# Shaping an antibody to LYR motif-containing protein 2

The surface this antibody covers on LYR motif-containing protein 2, from land plants, is mostly helical and mixes greasy side chains with charged ones. Every structure and outcome here comes from computational prediction, so real binding may differ.

Target: MDLQGFLLRARVLKLYRQALRAARKAPHDSRAELKQVIRQEMETNRDCKDRQKIRFLISEGTERLKGLTEMLGMQGHC

Starting antibody Fv: VH: QVQLQESGPGLVKPSQTLSLTCTVSGYSSFELHDLNWIRQHPGKGLEWIGYIKYTGNIDYNPSLKSRVTISRDTSKNQFSLKLSSVTAADTAVYYCARRLLILDYWGQGTLVTVSS VL: DVVMTQSPLSLPVTLGQPASISCRSSQSLLKSNGFSSLEWFQQRPGQSPRLLIYGGSLRASGVPDRFSGSGSGTDFTLKISRVEAEDVGVYYCYQSYTPSHTFGQGTKLEIK

In silico complex, binder last:
């Protein structure tokens, strides 16, 4: 695995850990279900080797995590 | 495995409200889906009706906006489409379609005929 | 409102020959992440549409590698390197860049 592939995989793992951290620390009753969905999406794409597909997943996942974090924050701080 | 199924009456009279439900099954978090309603007139192409995002944000096709309402009921894993004041021009196959990242799921479609 | 224009609208092709379908949008679909909010769908006779290409050029899971998407911004092309009998159907481009999403008119691919 070359350096670019390693760095891209590290970004995927970082995104996954951030998503799990957000799901675990959110103060609402759908935490377990949310973590399961995030895990399912990451596992569906686990074996993807196409760097452009991985870049797309990171970009889309980051945007969805942002929206999810805002939704969870509203539930916890309204 | 996630599946989508459209349901509702196959025949609607002119001037009435067309009402359809999309039921999502297969161990999926309903709150995390963007759902689109799409229709296809007989022998014609696809027409986007509108969506509801996982955040609850809704947008509609401007040509239908005055007559269309999309909603969701998370307790029943259901999405709904209502189209008011229908005419024969609203006869079509109606699809619900779900997007979650790169996952793309379509229902099988349901034909709705508007006829007196 | 984004207008999506496909060409040709009817495409008869001999088995084993290449096919090419063009889609043009009335405004750029290019996102800040470098991907275009442009998808290609295939609808086989009597079936629901299925995703072929996303992000302008990325092949969806389970789609044969004879399908490829190219282009960026406003001009997009779907290519089939060698048409097979199972490729008969209607192909749509679709934009999700604006709040109001839009399909192209469709291109009917037939074996001649």

H: and L: mark heavy- and light-chain residues, numbered sequentially along each chain. Unprefixed residues belong to the target. Initially, H:Asp34 forms a salt bridge with Arg64 and L:Lys31 forms one with Glu60, while both chains gather around Phe56. Each candidate is built on the best design so far, called the reference, and compared with it.

Candidate 1. Briefly: H:p.Glu31Asp + H:p.Ile102Leu and binding? H:Glu31, in CDR-H1, sits near the similarly charged Glu33, and H:Ile102, in CDR-H3, rests against Asn45, Phe56 and Leu57. Prediction: no real effect, so the starting design remains the reference. The shorter aspartate has no lasting target contact, and the leucine keeps Phe56 and Leu57. Both swaps preserve the original chemistry, which may be why little changes.

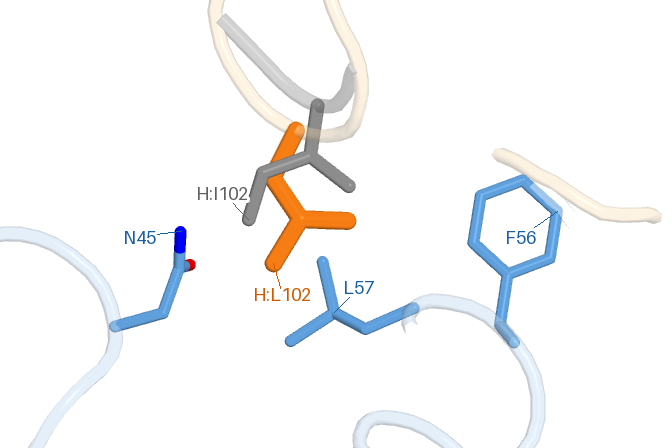
H:p.Ile102Leu beside Asn45, Phe56 and Leu57, with the old side chain gray, the new one orange and target residues blue. Dashes in these pictures mark polar contacts in a single prediction; a bond that most other predictions lack is treated as absent in the text.

Candidate 2. Is H:p.Phe30Tyr + H:p.Glu31Leu + L:p.Gly56Ser harmful or helpful to the complex? H:Phe30 grazes Glu33, H:Glu31 lies near that same acid, and L:Gly56 has no stable contact. Prediction: very helpful, and this becomes the reference. H:Leu31 nestles against Leu34, Met71 and Leu72, H:Tyr30 brushes Pro27 and Ser30, and L:Ser56 stays out of contact. Trading charge repulsion for hydrophobic packing is a plausible explanation, though the three mutations share the credit.

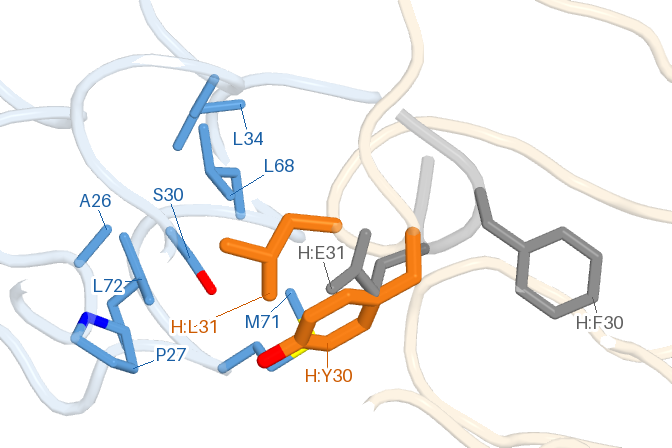
H:p.Glu31Leu + H:p.Phe30Tyr with Pro27, Ser30, Leu34, Met71 and Leu72.

Candidate 3. Does H:p.Tyr54Trp give better affinity than the reference has? H:Tyr54, in CDR-H2, hydrogen-bonds to the backbone of Arg64 and lies against Arg64, Gly67 and Leu68. Prediction: no, poorer affinity. Tryptophan keeps that packing and reaches Met71, but the hydrogen bond disappears. The tyrosine hydroxyl seems to be worth more than a larger ring.

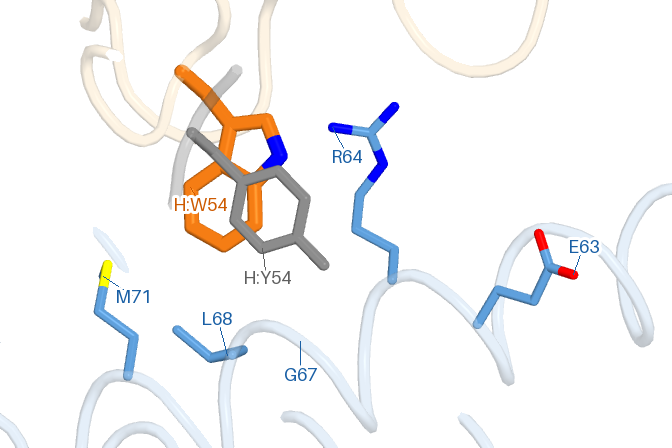
H:p.Tyr54Trp with Arg64, Gly67, Leu68 and Met71.

Candidate 4. Does H:p.Leu31Gly + H:p.Leu103Val damage binding? H:Leu31 contacts Leu34, Met71 and Leu72, while H:Leu103 only skims Glu41 and Thr44. Prediction: it does; binding suffers. Glycine loses the hydrophobic patch, and valine just reaches Glu41. H:Tyr30 picks up Met71 and Leu72, but apparently cannot make up for the missing leucine side chain.

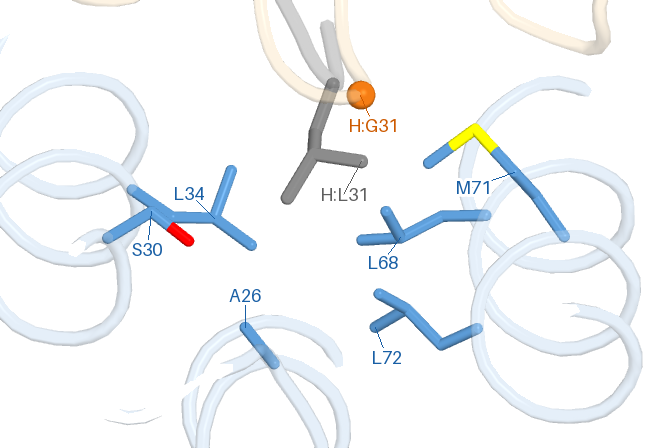
H:p.Leu31Gly with Leu34, Met71 and Leu72.

Candidate 5. Does H:p.Leu31Pro + H:p.Leu32Phe + L:p.Leu58Met hurt binding? H:Leu31 occupies its hydrophobic patch, H:Leu32 touches Leu34, Val37 and Arg64, and L:Leu58, in CDR-L2, meets Gln52, Lys53 and Phe56. Prediction: yes, it hurts. Proline contacts only Leu68. Phenylalanine keeps Leu34 and a backbone hydrogen bond to Arg64, and adds Leu68, but loses Val37. Methionine keeps the same partners, so disturbed CDR-H1 packing is the likelier cause.

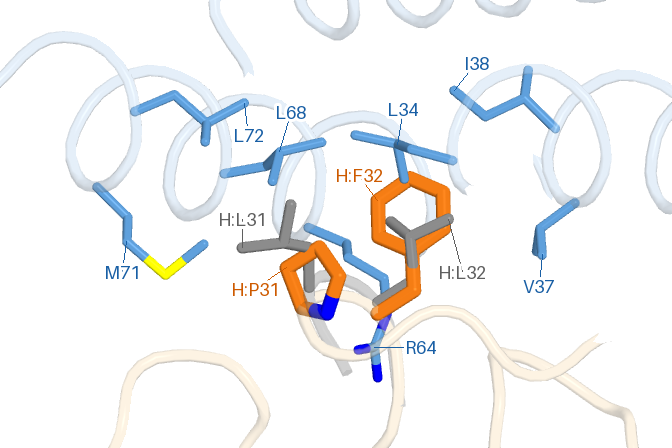
H:p.Leu32Phe + H:p.Leu31Pro with Leu34, Val37, Arg64, Leu68 and Met71.

Candidate 6. Briefly: H:p.His33Asp + L:p.Tyr97Phe and binding? H:His33 leans on Val37, and L:Tyr97, in CDR-L3, makes no persistent target contact. Prediction: binding improves, giving a new reference. H:Asp33 gives up Val37 and lightly touches Arg64, while L:Phe97 remains off the target. An acid near arginine may be electrostatically favorable, but no new salt bridge appears and neither mutation is tested alone.

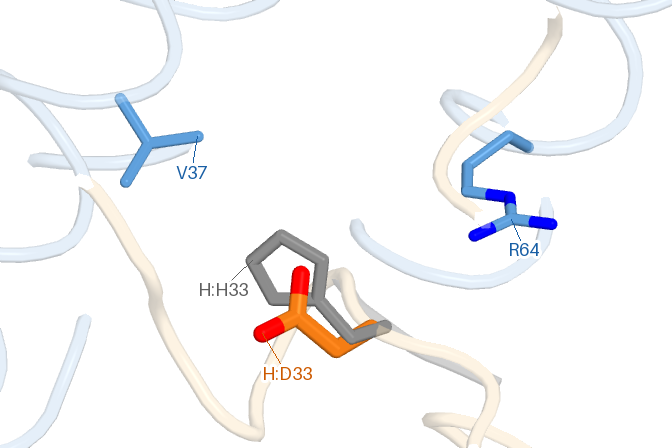
H:p.His33Asp with Val37 and Arg64.

Candidate 7. Is H:p.Ile102Met harmful or helpful to the complex? In the current reference, H:Ile102 sits against Phe56. Prediction: helpful, and the mutation is carried forward. Methionine itself only grazes Phe56, but H:Leu100 gains a backbone hydrogen bond to Arg64, H:Leu101 reaches Leu57 and H:Tyr54 recovers Leu68. Neighboring contacts with Gly61 and Glu41 are lost. The flexible, unbranched side chain may let CDR-H3 settle more comfortably.

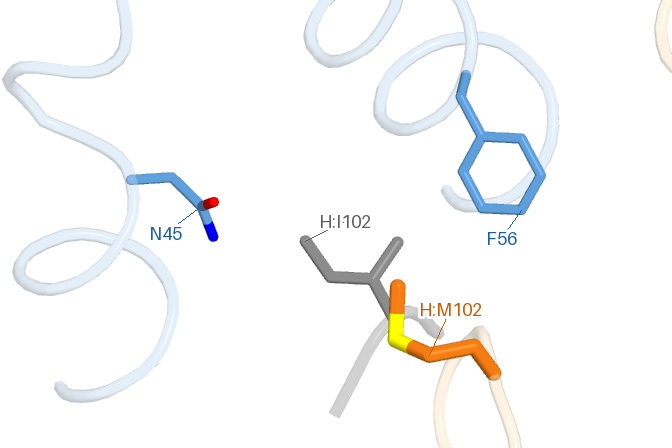
H:p.Ile102Met with Asn45 and Phe56.

Candidate 8. Does H:p.Ser29Asp + H:p.Met102Ile + L:p.Gly55Asn give better affinity than the reference has? H:Ser29 touches Leu34, while H:Met102 and L:Gly55 both skim Phe56. Prediction: no, much poorer affinity. Isoleucine and asparagine both press on Phe56, but H:Asp29, now against Val37, brings negative charge near Glu33. The hydrogen bonds from H:Tyr30 to Ser30 and H:Leu100 to Arg64 vanish. Repulsion and the reversal of candidate 7 probably both contribute.

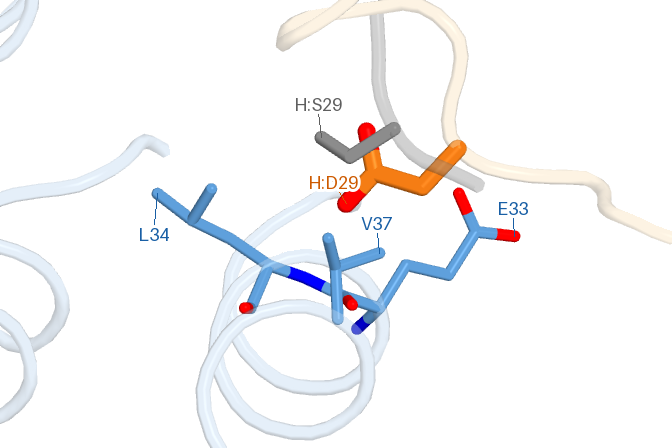
H:p.Ser29Asp with Glu33, Leu34 and Val37.

Candidate 9. Does H:p.Leu101Phe damage binding? H:Leu101 lies across Leu57 and Glu60. Prediction: it doesn't; binding is stable, and the reference stands. The ring keeps both partners and adds Gly61, while L:Asn33 loses a hydrogen bond to Glu60. The site appears to have room for a larger hydrophobic residue without rewarding it.

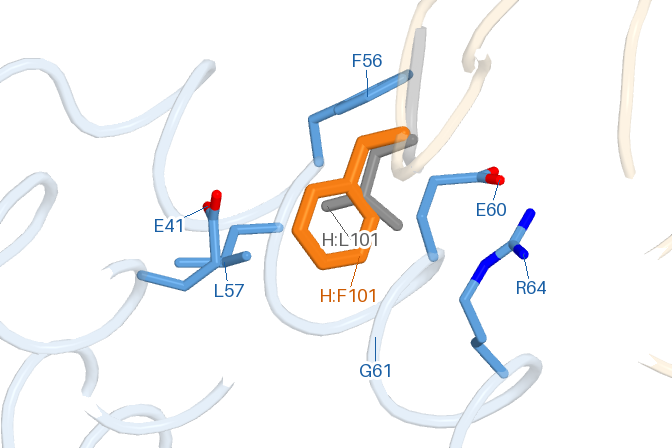
H:p.Leu101Phe with Leu57, Glu60 and Gly61.

Candidate 10. Does H:p.Asp33Tyr + H:p.Thr55Asn + H:p.Leu101Phe hurt binding? H:Asp33 brushes Arg64, H:Thr55 brushes Met71, and H:Leu101 covers Leu57 and Glu60. Prediction: no, binding is essentially unchanged, as is the reference. Tyrosine meets Val37 and hydrogen-bonds to Glu41, asparagine still skims Met71, and phenylalanine adds Phe56 and Gly61. However, H:Leu32 loses packing against Leu34 and Arg64, so gains and losses may cancel.

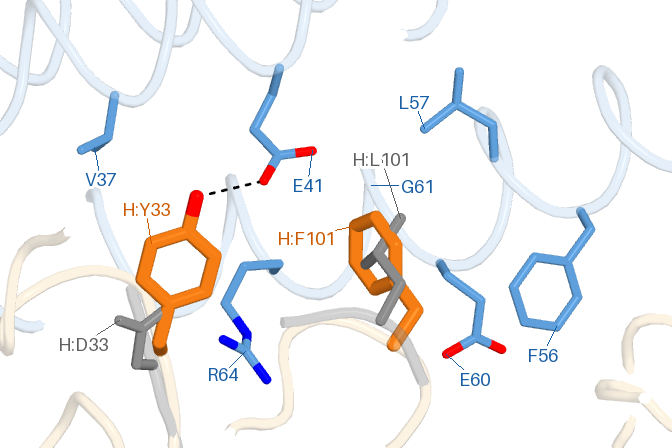
H:p.Leu101Phe + H:p.Asp33Tyr with Val37, Glu41, Phe56, Leu57 and Glu60.

Candidate 11. Briefly: L:p.Pro99Gly and binding? L:Pro99, in CDR-L3, has no regular contact with the target. Prediction: no appreciable effect, and the mutation is not kept. Glycine makes no contact either, and any added flexibility seems to matter little away from the interface.

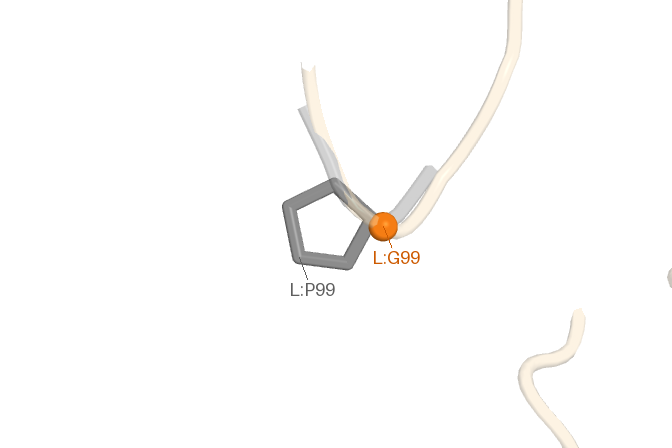
L:p.Pro99Gly, with no target residue near enough to draw.

Candidate 12. Is H:p.Leu31Thr + H:p.Asp33Ala harmful or helpful to the complex? H:Leu31 now rests on Leu34 and Met71, and H:Asp33 sits at the edge of Arg64. Prediction: very harmful. Threonine only grazes Leu34 and Val37, and alanine stays near Arg64 without a charge. H:Ser28 gains a hydrogen bond to Glu33, but those from H:Tyr30 to Ser30 and H:Leu100 to Arg64 are lost. A shorter, more polar residue probably suits the greasy patch poorly, though the alanine may also contribute.

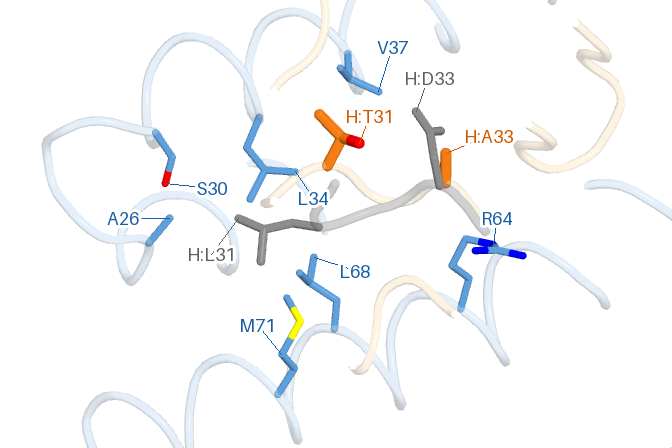
H:p.Leu31Thr + H:p.Asp33Ala with Leu34, Val37, Arg64 and Met71.

Candidate 13. Does H:p.Thr55Phe give better affinity than the reference has? H:Thr55, in CDR-H2, makes only glancing contact with Met71. Prediction: no, poorer affinity. The ring engages Met71 more fully, but H:Tyr54 loses Leu68, and CDR-H3 rearranges its contacts, dropping the H:Leu100 hydrogen bond to Arg64. The added bulk may nudge the neighboring loops out of place.

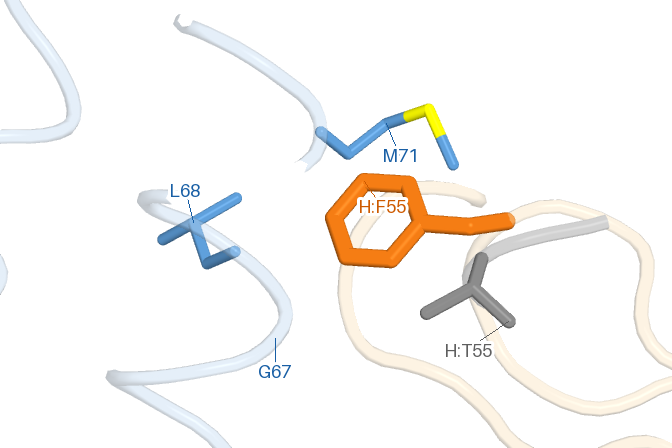
H:p.Thr55Phe with Gly67, Leu68 and Met71.

Candidate 14. Does H:p.Arg99Gln + L:p.Tyr54Glu damage binding? H:Arg99, in CDR-H3, lightly touches Arg64, and the framework residue L:Tyr54 lies against Phe56. Prediction: it does; binding suffers badly. Both replacements keep their partners, but the hydrogen bonds from H:Tyr30 to Ser30 and H:Leu100 to Arg64 go. Glutamate is probably a poor substitute for an aromatic ring beside Phe56, although losing the arginine could also unsettle CDR-H3.

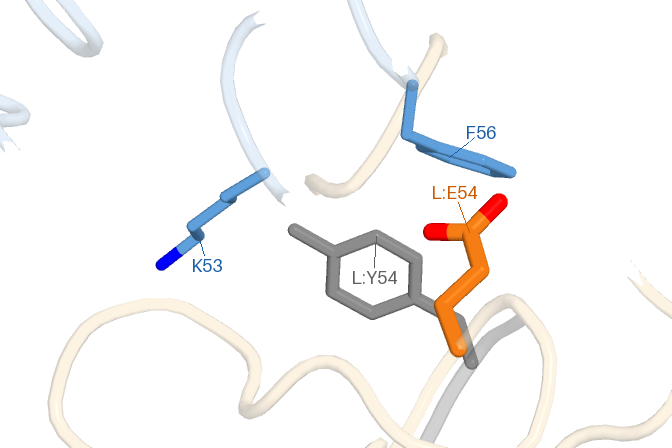
L:p.Tyr54Glu with Lys53 and Phe56.

Candidate 15. Does L:p.Leu58Tyr hurt binding? L:Leu58 fits against Gln52, Lys53 and Phe56. Prediction: yes, it hurts greatly. Tyrosine keeps the same partners, so the local contacts do not explain the drop. Farther off, H:Ser29, H:Tyr30 and H:Leu101 lose packing against Leu34, Ser30 and Leu57, respectively, hinting that the bulky ring shifts the whole antibody.

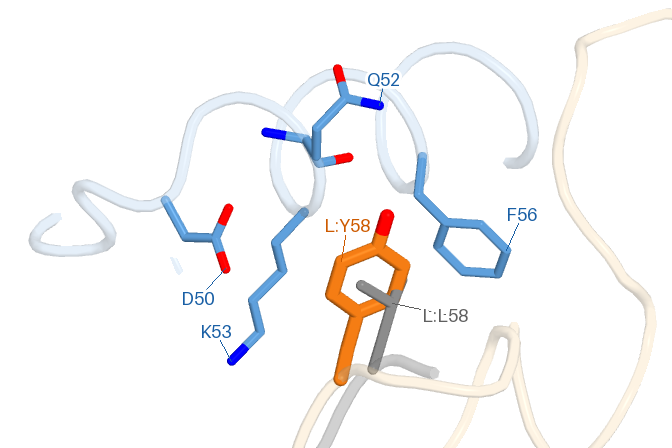
L:p.Leu58Tyr with Gln52, Lys53 and Phe56.

The best design overall is candidate 7, which has a confidently modelled interface and is predicted to bind far better than the start. It carries H:p.Phe30Tyr + H:p.Glu31Leu + H:p.His33Asp + H:p.Ile102Met + L:p.Gly56Ser + L:p.Tyr97Phe.

Final sequences: VH: QVQLQESGPGLVKPSQTLSLTCTVSGYSSYLLDDLNWIRQHPGKGLEWIGYIKYTGNIDYNPSLKSRVTISRDTSKNQFSLKLSSVTAADTAVYYCARRLLMLDYWGQGTLVTVSS VL: DVVMTQSPLSLPVTLGQPASISCRSSQSLLKSNGFSSLEWFQQRPGQSPRLLIYGSSLRASGVPDRFSGSGSGTDFTLKISRVEAEDVGVYYCYQSFTPSHTFGQGTKLEIK

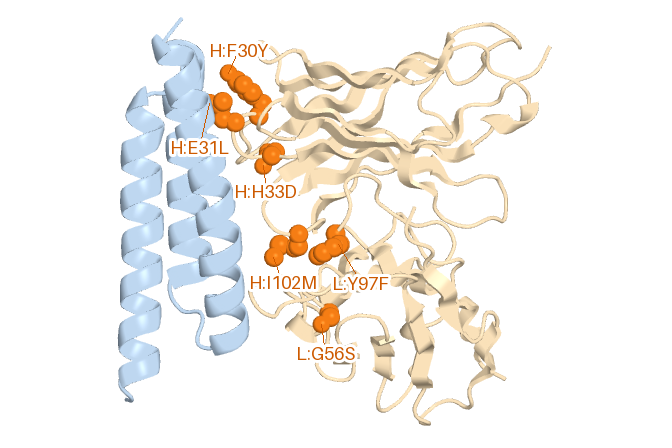
The final complex, with the target pale blue, the binder pale orange and side chains that differ from the start as orange spheres.

So what does this target want? At Leu34 and Met71, the predictions favor hydrophobic packing from H:Leu31, with H:Leu32 alongside and H:Tyr30 hydrogen-bonding to Ser30. Around Arg64, they favor keeping the H:Asp34 salt bridge and the hydrogen bonds from H:Tyr54 and the backbones of H:Leu32 and H:Leu100. Flexible H:Met102 appears to support this arrangement, and H:Leu101 can give way to phenylalanine. The favored light chain presents aromatic L:Phe35 and L:Tyr54 and aliphatic L:Leu58 to Phe56, with positive L:Lys31 facing Glu60 and Glu63.

The predictions argue against extra bulk at H:Tyr54, H:Thr55 or L:Leu58. Less directly, since these mutations come in combinations, they discourage acids near Glu33 or Phe56, and glycine, proline or threonine in place of H:Leu31. Across these models, a larger side chain is a poor bargain when it costs the hydrogen bonds and packing already in place.